# A minibinder for peptide deformylase

The target is peptide deformylase from *Candidatus* Vidania fulgoroideae: MLLFFYLSSMKIFFPDKLLFKKSKKVKNYKKINNILRIMKKEIKNYKEYVAISSVQIGYLKRIFIVKNILNKKYYTFINPKILWKSKIKKYSYEGCISIPNFYNKILRNREILLETYCEKKIYHKFFFKNFFSFCVQHEIDHLNGKLINMV

The starting binder has 89 residues: MRALSLPSDAAVFSDADFKDRVRRLFDGLDMSGFDENVRLLDSGDNYSVYSWTSPDTGDRYLLIFYYDEDDNSFLAFYRIDDDDDDDVF

Predicted starting complex, target first:
């Protein structure tokens, strides 16, 4: 029984099969607090990484978090959906926690409009440009089973 | 090269690009009297925070704008209640 607690906090690395699966929508927002706690714990140890998706810690739920540059807290994105993408694209240089020491140049939409929910189930809209747009597209790719070595 | 003070947030409201982005966020909401219904709550070098009250419903919303000298930006929009005002700043 105690061994199961250690397994629930593991990071998932390429080529683990979970990374290629599509994550499911969150229906019960009261059951995700432990997932959020683990995600924050894992991302805290990486200065150069600003975001993590729940699949990267073994949970196939449509959740990612981004470090909040304004207050040292986290923005939580639950059931995110891109509503609009700019036609203009730019190259983004990206790394991934799940593929250590791998970096790739990825063509991304320069701007996106996103709808999502926070952990309190409050509806949010975001307009993102450049780095923030690339970051969010990267995390949504994880939720769709896509990694930077496949795009 | 000189560091730009471009993120002056007076420019945020007078900028046609900003107004277009806000309109996209407010899709389906009545923006009549936008300037009269928006309130600045906080600002710093690279960000500003506003509340907006819908004239149709009376619902209050938060608008968070951030951008830096590398032209990275986001604009967040969401409905607030009394508890959420304290958590944004």
């Amino acid at each position: 029984m105690l061994l199961f607690f250690y397994l629930s906090s593991m990071k998932i690395f390429f080529p683990d099969k979970l990374l290629f699966k599509k994550s499911k929508k969150v229906k019960n927002y009261k059951k995700i607090n432990n997932i959020l706690r683990i995600m924050k714990k894992e991302i805290k140890n990486y200065k150069e990484y600003v975001a993590i998706s729940s699949v990267q810690i073994g949970y196939l739920k449509r959740i990612f978090i981004v470090k909040n540059i304004l207050n040292k807290k986290y923005y939580t994105f639950i059931n995110p959906k891109i509503l609009w993408k700019s036609k203009i694209k730019k190259y983004s240089y990206e790394g991934c926690i799940s593929i250590p020491n791998f970096y790739n140049k990825i063509l991304r939409n320069r701007e996106i409009l996103l709808e999502t929910y926070c952990e309190k189930k409050i509806y949010h809209k975001f307009f993102f440009k450049n780095f923030f747009s690339f970051c969010v597209q990267h995390e949504i790719d994880h939720l769709n089973g896509k990694l930077i070595n496949m795009v | 090269m000189r560091a730009l003070s471009l993120p002056s947030d007076a420019a945020v409201f007078s900028d046609a690009d900003f107004k277009d982005r806000v309109r996209r966020l407010f899709d389906g909401l009545d923006m009549s009297g936008f300037d009269e219904n928006v309130r600045l709550l906080d600002s710093g070098d690279n960000y500003s925070v506003y509340s907006w009250t819908s004239p149709d419903t009376g619902d209050r919303y938060l608008l968070i704008f951030y951008y830096d000298e590398d032209d990275n930006s986001f604009l967040a929009f969401y409905r607030i209640d009394d508890d959420d005002d304290d958590d944004v700043f």

At the outset, the binder's fourth strand pairs with a target strand through backbone hydrogen bonds to K125, F127 and K129. Its first helix lies against target W84 and F127, while its aromatic side chains meet target I69, L70, F128 and F132.

All structures here are computed, and every verdict on binding is a prediction drawn from a modeled interface, not a measurement. Each variant is compared with the parent sequence, the best design up to that point.

## 1. R21->Y + D71->Y + F74->Y

Binder R21 and D71 form salt bridges with target E111 and K129, respectively, and binder F74 rests against target F128 and F132. Predicted binding is far weaker, and the variant cannot be placed reliably. Lost charge pairs or a buried hydroxyl could be responsible.

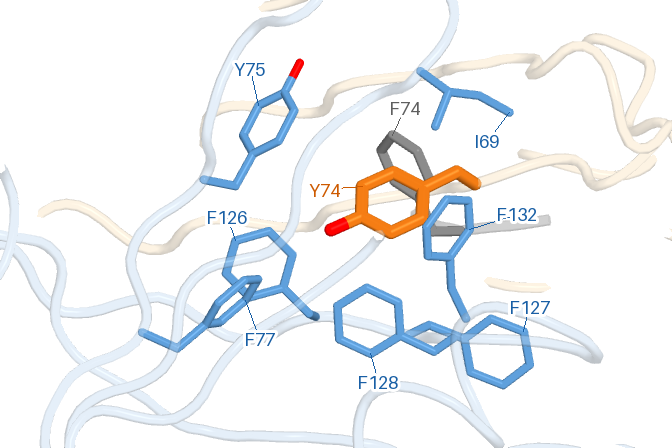
F74->Y near target Y75, F126, F128 and F132, with the old side chain gray, the new one orange and target residues blue. Only one of the repeated predictions is pictured each time, with dashes for its possible hydrogen bonds; only those that persist from model to model count as bonds in the text.

## 2. R79->L

Binder R79, on the pairing strand, only grazes target I122 and Y123. The variant is far less likely to bind, by the model. No dependable arrangement emerges, and arginine's sparse contacts do not explain so large a loss.

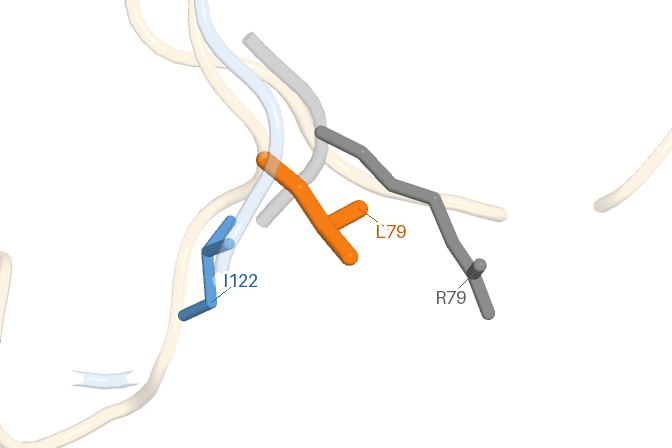
R79->L beside target I122.

## 3. R24->F + D27->E + D84->Q

Binder R24 lies against target W84, D27 brushes target K125, and D84 pairs with target K120. This variant is predicted to bind worse. The new phenylalanine reaches target W84, L113 and F127, the glutamate has no lasting partner, and the glutamine meets target I122. Binder M1 also gains backbone bonds to target V50 and A51. The lost salt bridge may outweigh these additions.

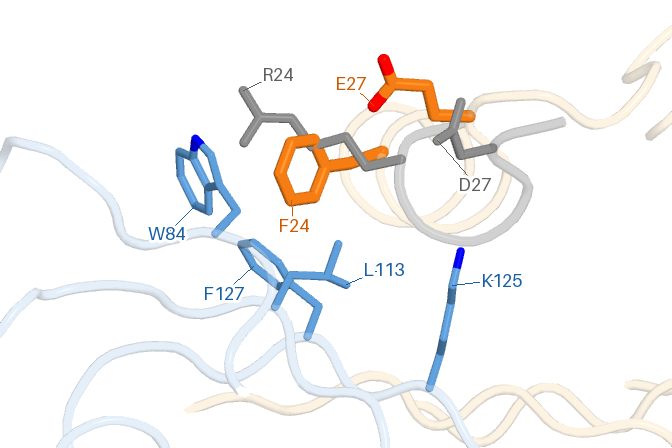
R24->F + D27->E with target W84, L113, K125 and F127.

## 4. L25->V + I64->F + Y78->R

Binder L25 touches target K125 and F126, I64 skims target L70 and Y75, and Y78 leans on target H124. Predicted binding is stronger, and the variant becomes the parent sequence.

The binder shifts, and its R21 loses the salt bridge to target E111. Valine keeps contact with target K125, phenylalanine settles against target L70 and N71, and arginine spans target I122 and H124. The latter two may fill out the edges of the interface, though no swap is tested alone.

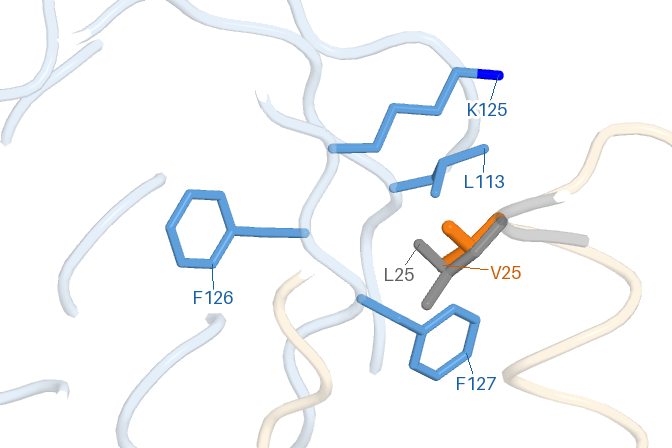
L25->V among target L113, K125, F126 and F127.

## 5. L75->R + R78->M + F89->L

Binder L75 shares a backbone bond with target F127, R78 touches target I122 and H124, and F89 contacts target L70, K72 and H124. Binding is predicted to be much worse. The binder moves, positions 75 and 78 disengage, and the new leucine lands on target W84 and L113. A charge at position 75 may disturb the strand pairing.

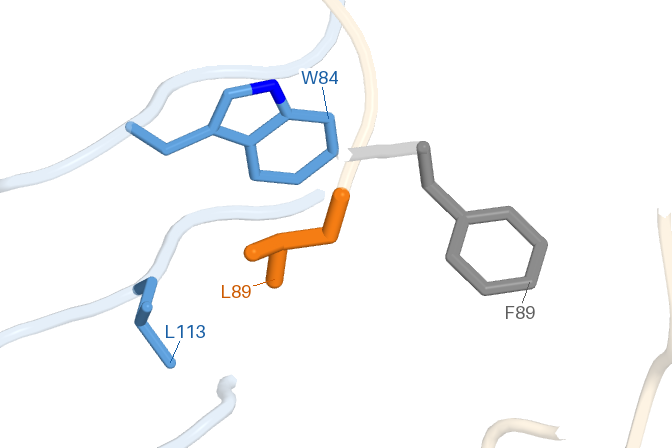
F89->L near target W84 and L113, with the old binder laid onto the new pose.

## 6. Y47->A

Binder Y47, on the second strand, rests against target N71. By the model, this variant is far less likely to bind. Alanine scarcely reaches target L70, and binder F64 and F74 lose contacts with the same loop. The large ring probably supports a cluster of side chains against this part of the target.

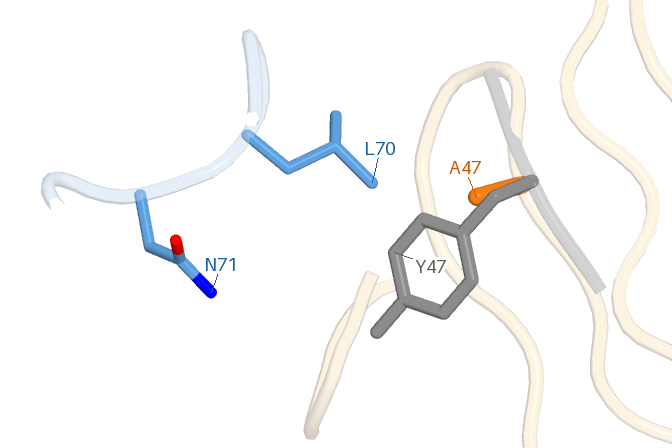
Y47->A beside target L70 and N71.

## 7. R24->P + F64->Y + S73->D

Binder R24 covers target W84 and F127, F64 meets target L70 and N71, and S73 bonds to the backbone of target K129. Predicted binding falls sharply, leaving no trustworthy placement. Proline lacks the amide hydrogen that a helix uses and is a plausible cause, but either other swap could contribute.

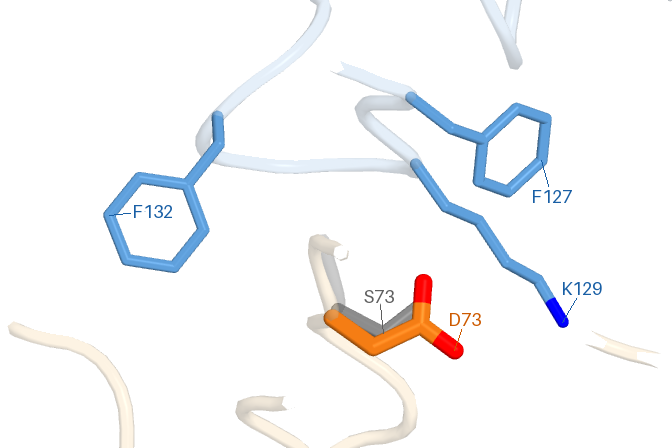
S73->D with target F127, K129 and F132.

## 8. R21->A

Binder R21 touches target F127 and holds its positive charge near target K129. The variant is predicted to bind better and becomes the parent sequence.

Alanine makes only light contact with target F127. Arginine has already lost its acidic partner in variant 4, so removing it probably relieves repulsion at little cost. Elsewhere, binder R2 gains hydrogen bonds to the backbone of target C96, I99 and F102.

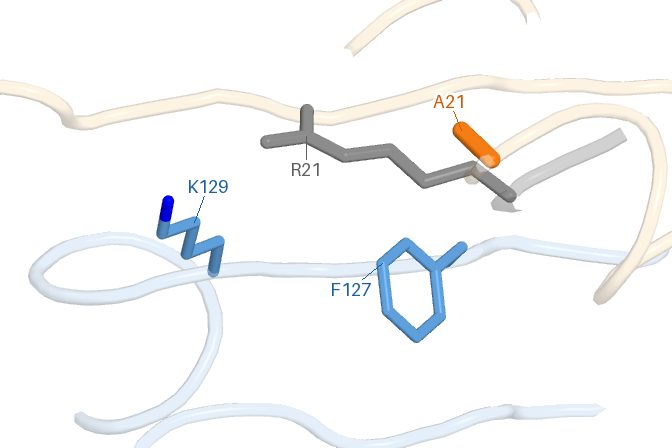
R21->A beside target F127 and K129.

## 9. V38->P

Binder V38 sits in the first strand, with no regular target partner. Predicted binding is weaker. Proline makes no contact either, but binder Y47 and F64 lose hold of target N71. A distorted strand may pass the change through the binder's sheet.

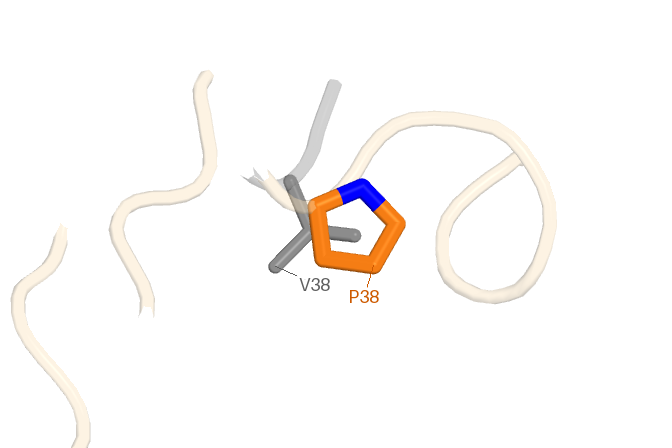
V38->P, with no target residue near enough to draw.

## 10. G44->D + S48->V + Y67->V

These binder residues lie on three different strands, and none consistently meets the target. The variant is less likely to bind, by the model. The replacements also stay clear, while binder R2 loses contacts with target E48, C96 and I99. An indirect effect on the fold is possible.

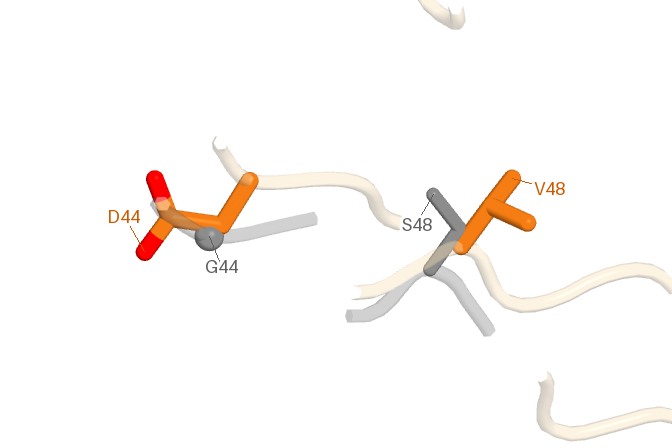
G44->D + S48->V, with no target residue in drawing range.

## 11. R2->S + Y47->A + F89->L

Binder R2 hydrogen-bonds to target G95, C96, I99, F102 and Y103. Binder Y47 bonds to target N71, and F89 touches target L70, Y75 and H124. The combination is predicted to bind far worse.

The binder shifts, serine disengages, and neighboring M1 loses target V50 and A51. Alanine grazes target L70, and leucine meets target Y75 and F126. Since Y47->A is very costly alone, the price of losing arginine remains uncertain.

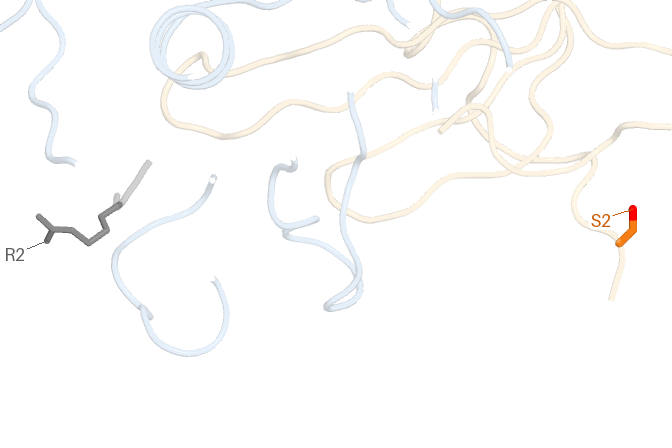
R2->S, with the old binder laid onto the new pose and no target residue close enough to show.

## 12. Y66->I + F77->W + R78->L

Binder Y66 touches target F132, F77 pairs with target K125, and R78 lies along target I122 and H124. Predicted binding is much weaker. Isoleucine meets target L70 instead, and leucine finds no partner. Tryptophan touches target Y123 and K125, but its backbone now bonds to H124, suggesting a frayed strand pairing.

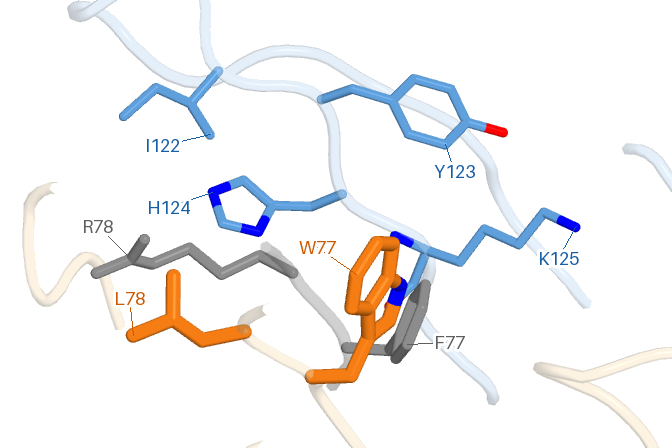
F77->W + R78->L along target I122, Y123, H124 and K125.

## 13. V88->T

Binder V88, in the tail, makes glancing contact with target K72. Predicted binding is essentially unchanged, and the parent sequence stays. Threonine has no persistent contact, so a polar group of similar size seems to matter little here.

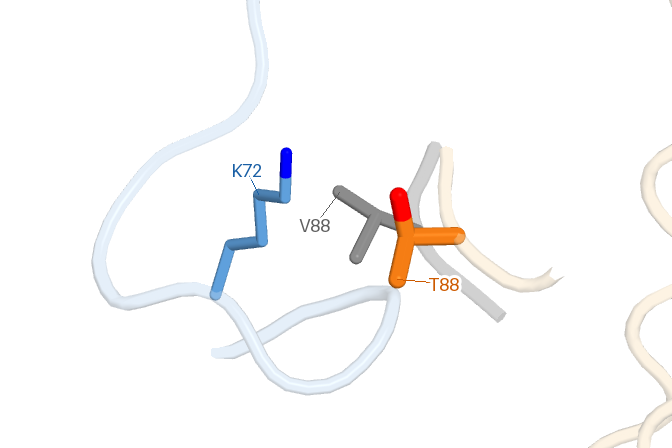
V88->T near target K72.

## 14. V49->L + S51->R + F89->I

Binder V49 and S51, on the second strand, have no stable target contacts, while F89 touches target L70, Y75 and H124. The variant is more likely to bind, by the model, and all three swaps enter the parent sequence.

Leucine and arginine remain off the interface, and isoleucine only brushes target Y75 and H124. Binder P7, Y66 and D71 gain contacts with target I69, L70 and K129, respectively, as binder Y47 and F64 release target N71. The benefit may come from this repacking, but it cannot be assigned to one swap.

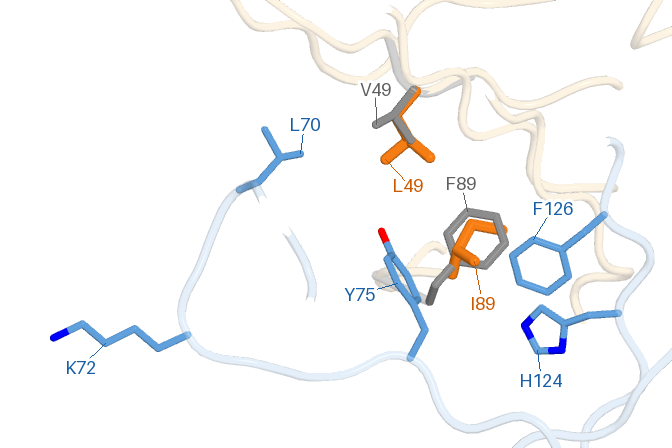
F89->I + V49->L with target L70, K72, Y75, H124 and F126.

## 15. A16->P

Binder A16 lies in the first helix, off the interface. The variant is predicted to bind worse. Proline gains no partner, and binder M1 loses its backbone bonds to target V50 and A51. A constrained backbone here may redirect the N-terminal segment.

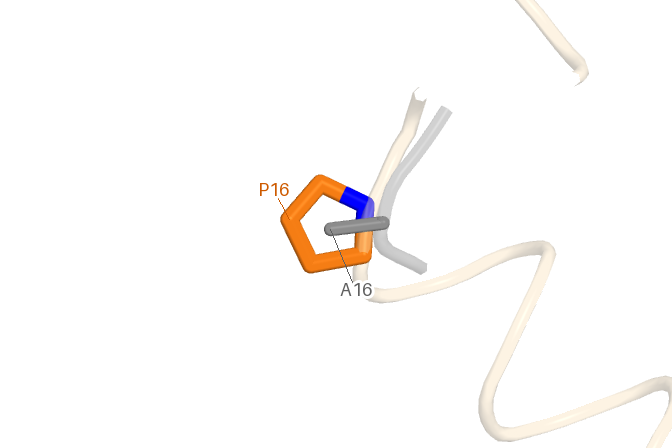
A16->P, with no target residue near enough to draw.

## 16. P7->Q

Binder P7 nestles against target I69, F131 and F132. Predicted binding weakens. Glutamine fails to engage this patch, and binder D17 loses its salt bridge to target K129. Proline's compact, nonpolar ring probably suits the hydrophobic surface better than a flexible amide does.

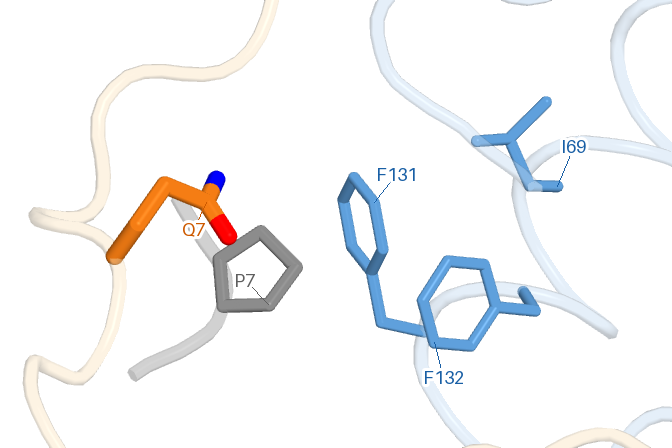
P7->Q beside target I69, F131 and F132.

## 17. D17->E + K19->L + Y47->A

Binder D17 pairs with target K129, K19 has no regular partner, and Y47 rests on target L70. By the model, binding is far less likely. Glutamate preserves the salt bridge, leucine stays clear, and alanine hardly reaches target L70. Given variant 6, the missing tyrosine is the likeliest cause.

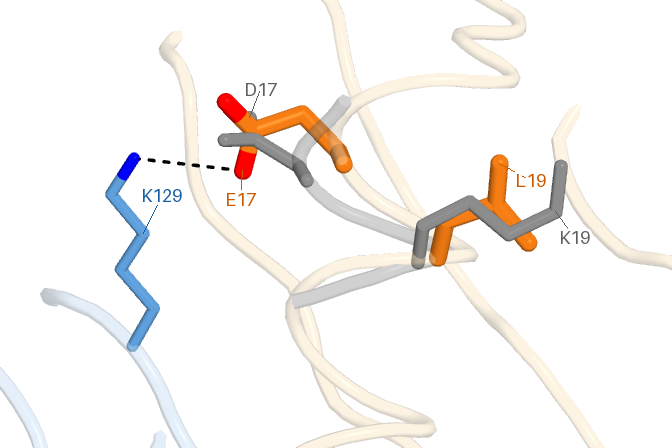
D17->E + K19->L with target K129.

## 18. N37->E

Binder N37 occupies a loop with no sustained target contact. Predicted binding is weaker. Glutamate also lacks a partner, yet binder D17 and D71 each lose an interaction with target K129. The contacts do not reveal why.

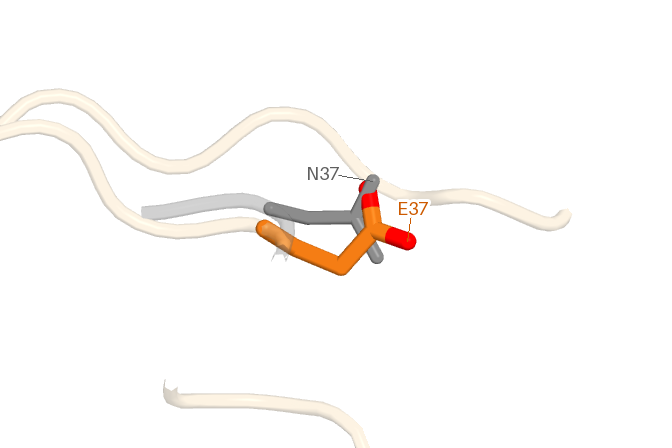
N37->E, with no target residue in drawing range.

## 19. S73->L + F74->E + F77->Y

Binder S73 and F77 pair with the backbone of target K129 and K125, while binder F74 sits among target Y75, F126, F128 and F132. The variant is predicted to bind far worse and has no reliable placement. Burying a carboxylate among aromatic rings is probably costly, though that swap is not isolated.

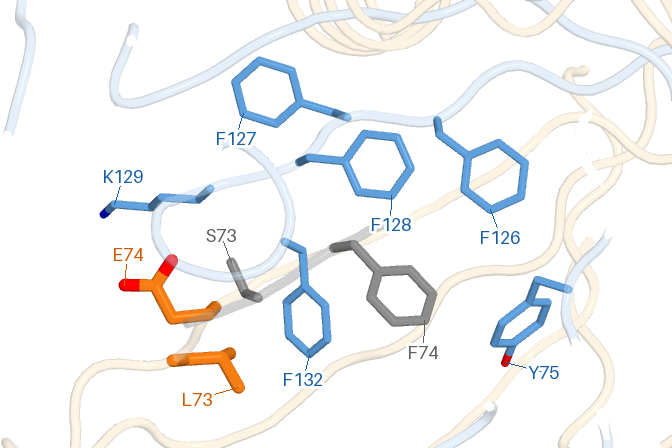
F74->E + S73->L near target Y75, F126, F128, K129 and F132, with the variant laid onto the earlier design's pose.

## What the target favors

The best design overall is variant 14: MRALSLPSDAAVFSDADFKDAVRRVFDGLDMSGFDENVRLLDSGDNYSLYRWTSPDTGDRYLLFFYYDEDDNSFLAFRRIDDDDDDDVI

It carries R21->A + L25->V + V49->L + S51->R + I64->F + Y78->R + F89->I. Its predicted binding is far stronger than that of the starting binder, and its interface is modeled with confidence.

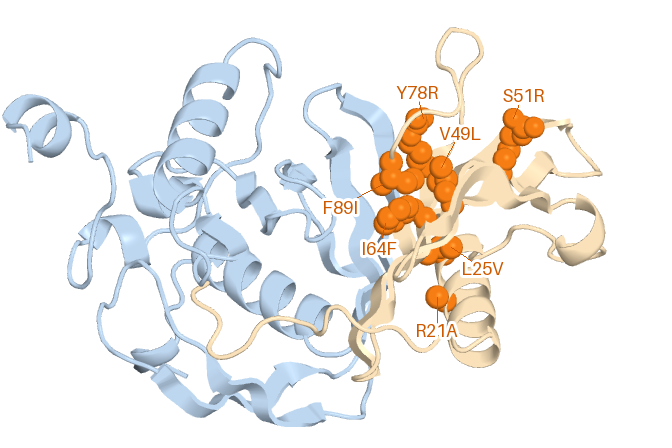
The final complex, with the target pale blue, the binder pale orange and side chains that differ from the start as orange spheres.

The predictions favor a binder strand whose positions 73, 75 and 77 pair with target K129, F127 and K125. Around it, they favor phenylalanine at binder position 74 for the target's aromatic patch, tyrosines at 47 and 66 beside target L70, and proline at 7 against target I69, F131 and F132. Single swaps support the choices at 47 and 7; the others rest on contacts and combined swaps.

Near target K129, the favored design has acidic side chains at binder positions 17 and 71 and a small, neutral one at 21. Binder M1 and R2 add hydrogen bonds around target V50 and C96, although such gains do not rescue variants 3 and 5.

The predictions disfavor trimming binder Y47 to alanine, replacing R79 with leucine or N37 with glutamate, and placing proline in the binder's first helix or first strand. More tentatively, they argue against polar or charged replacements at binder positions 74 and 75.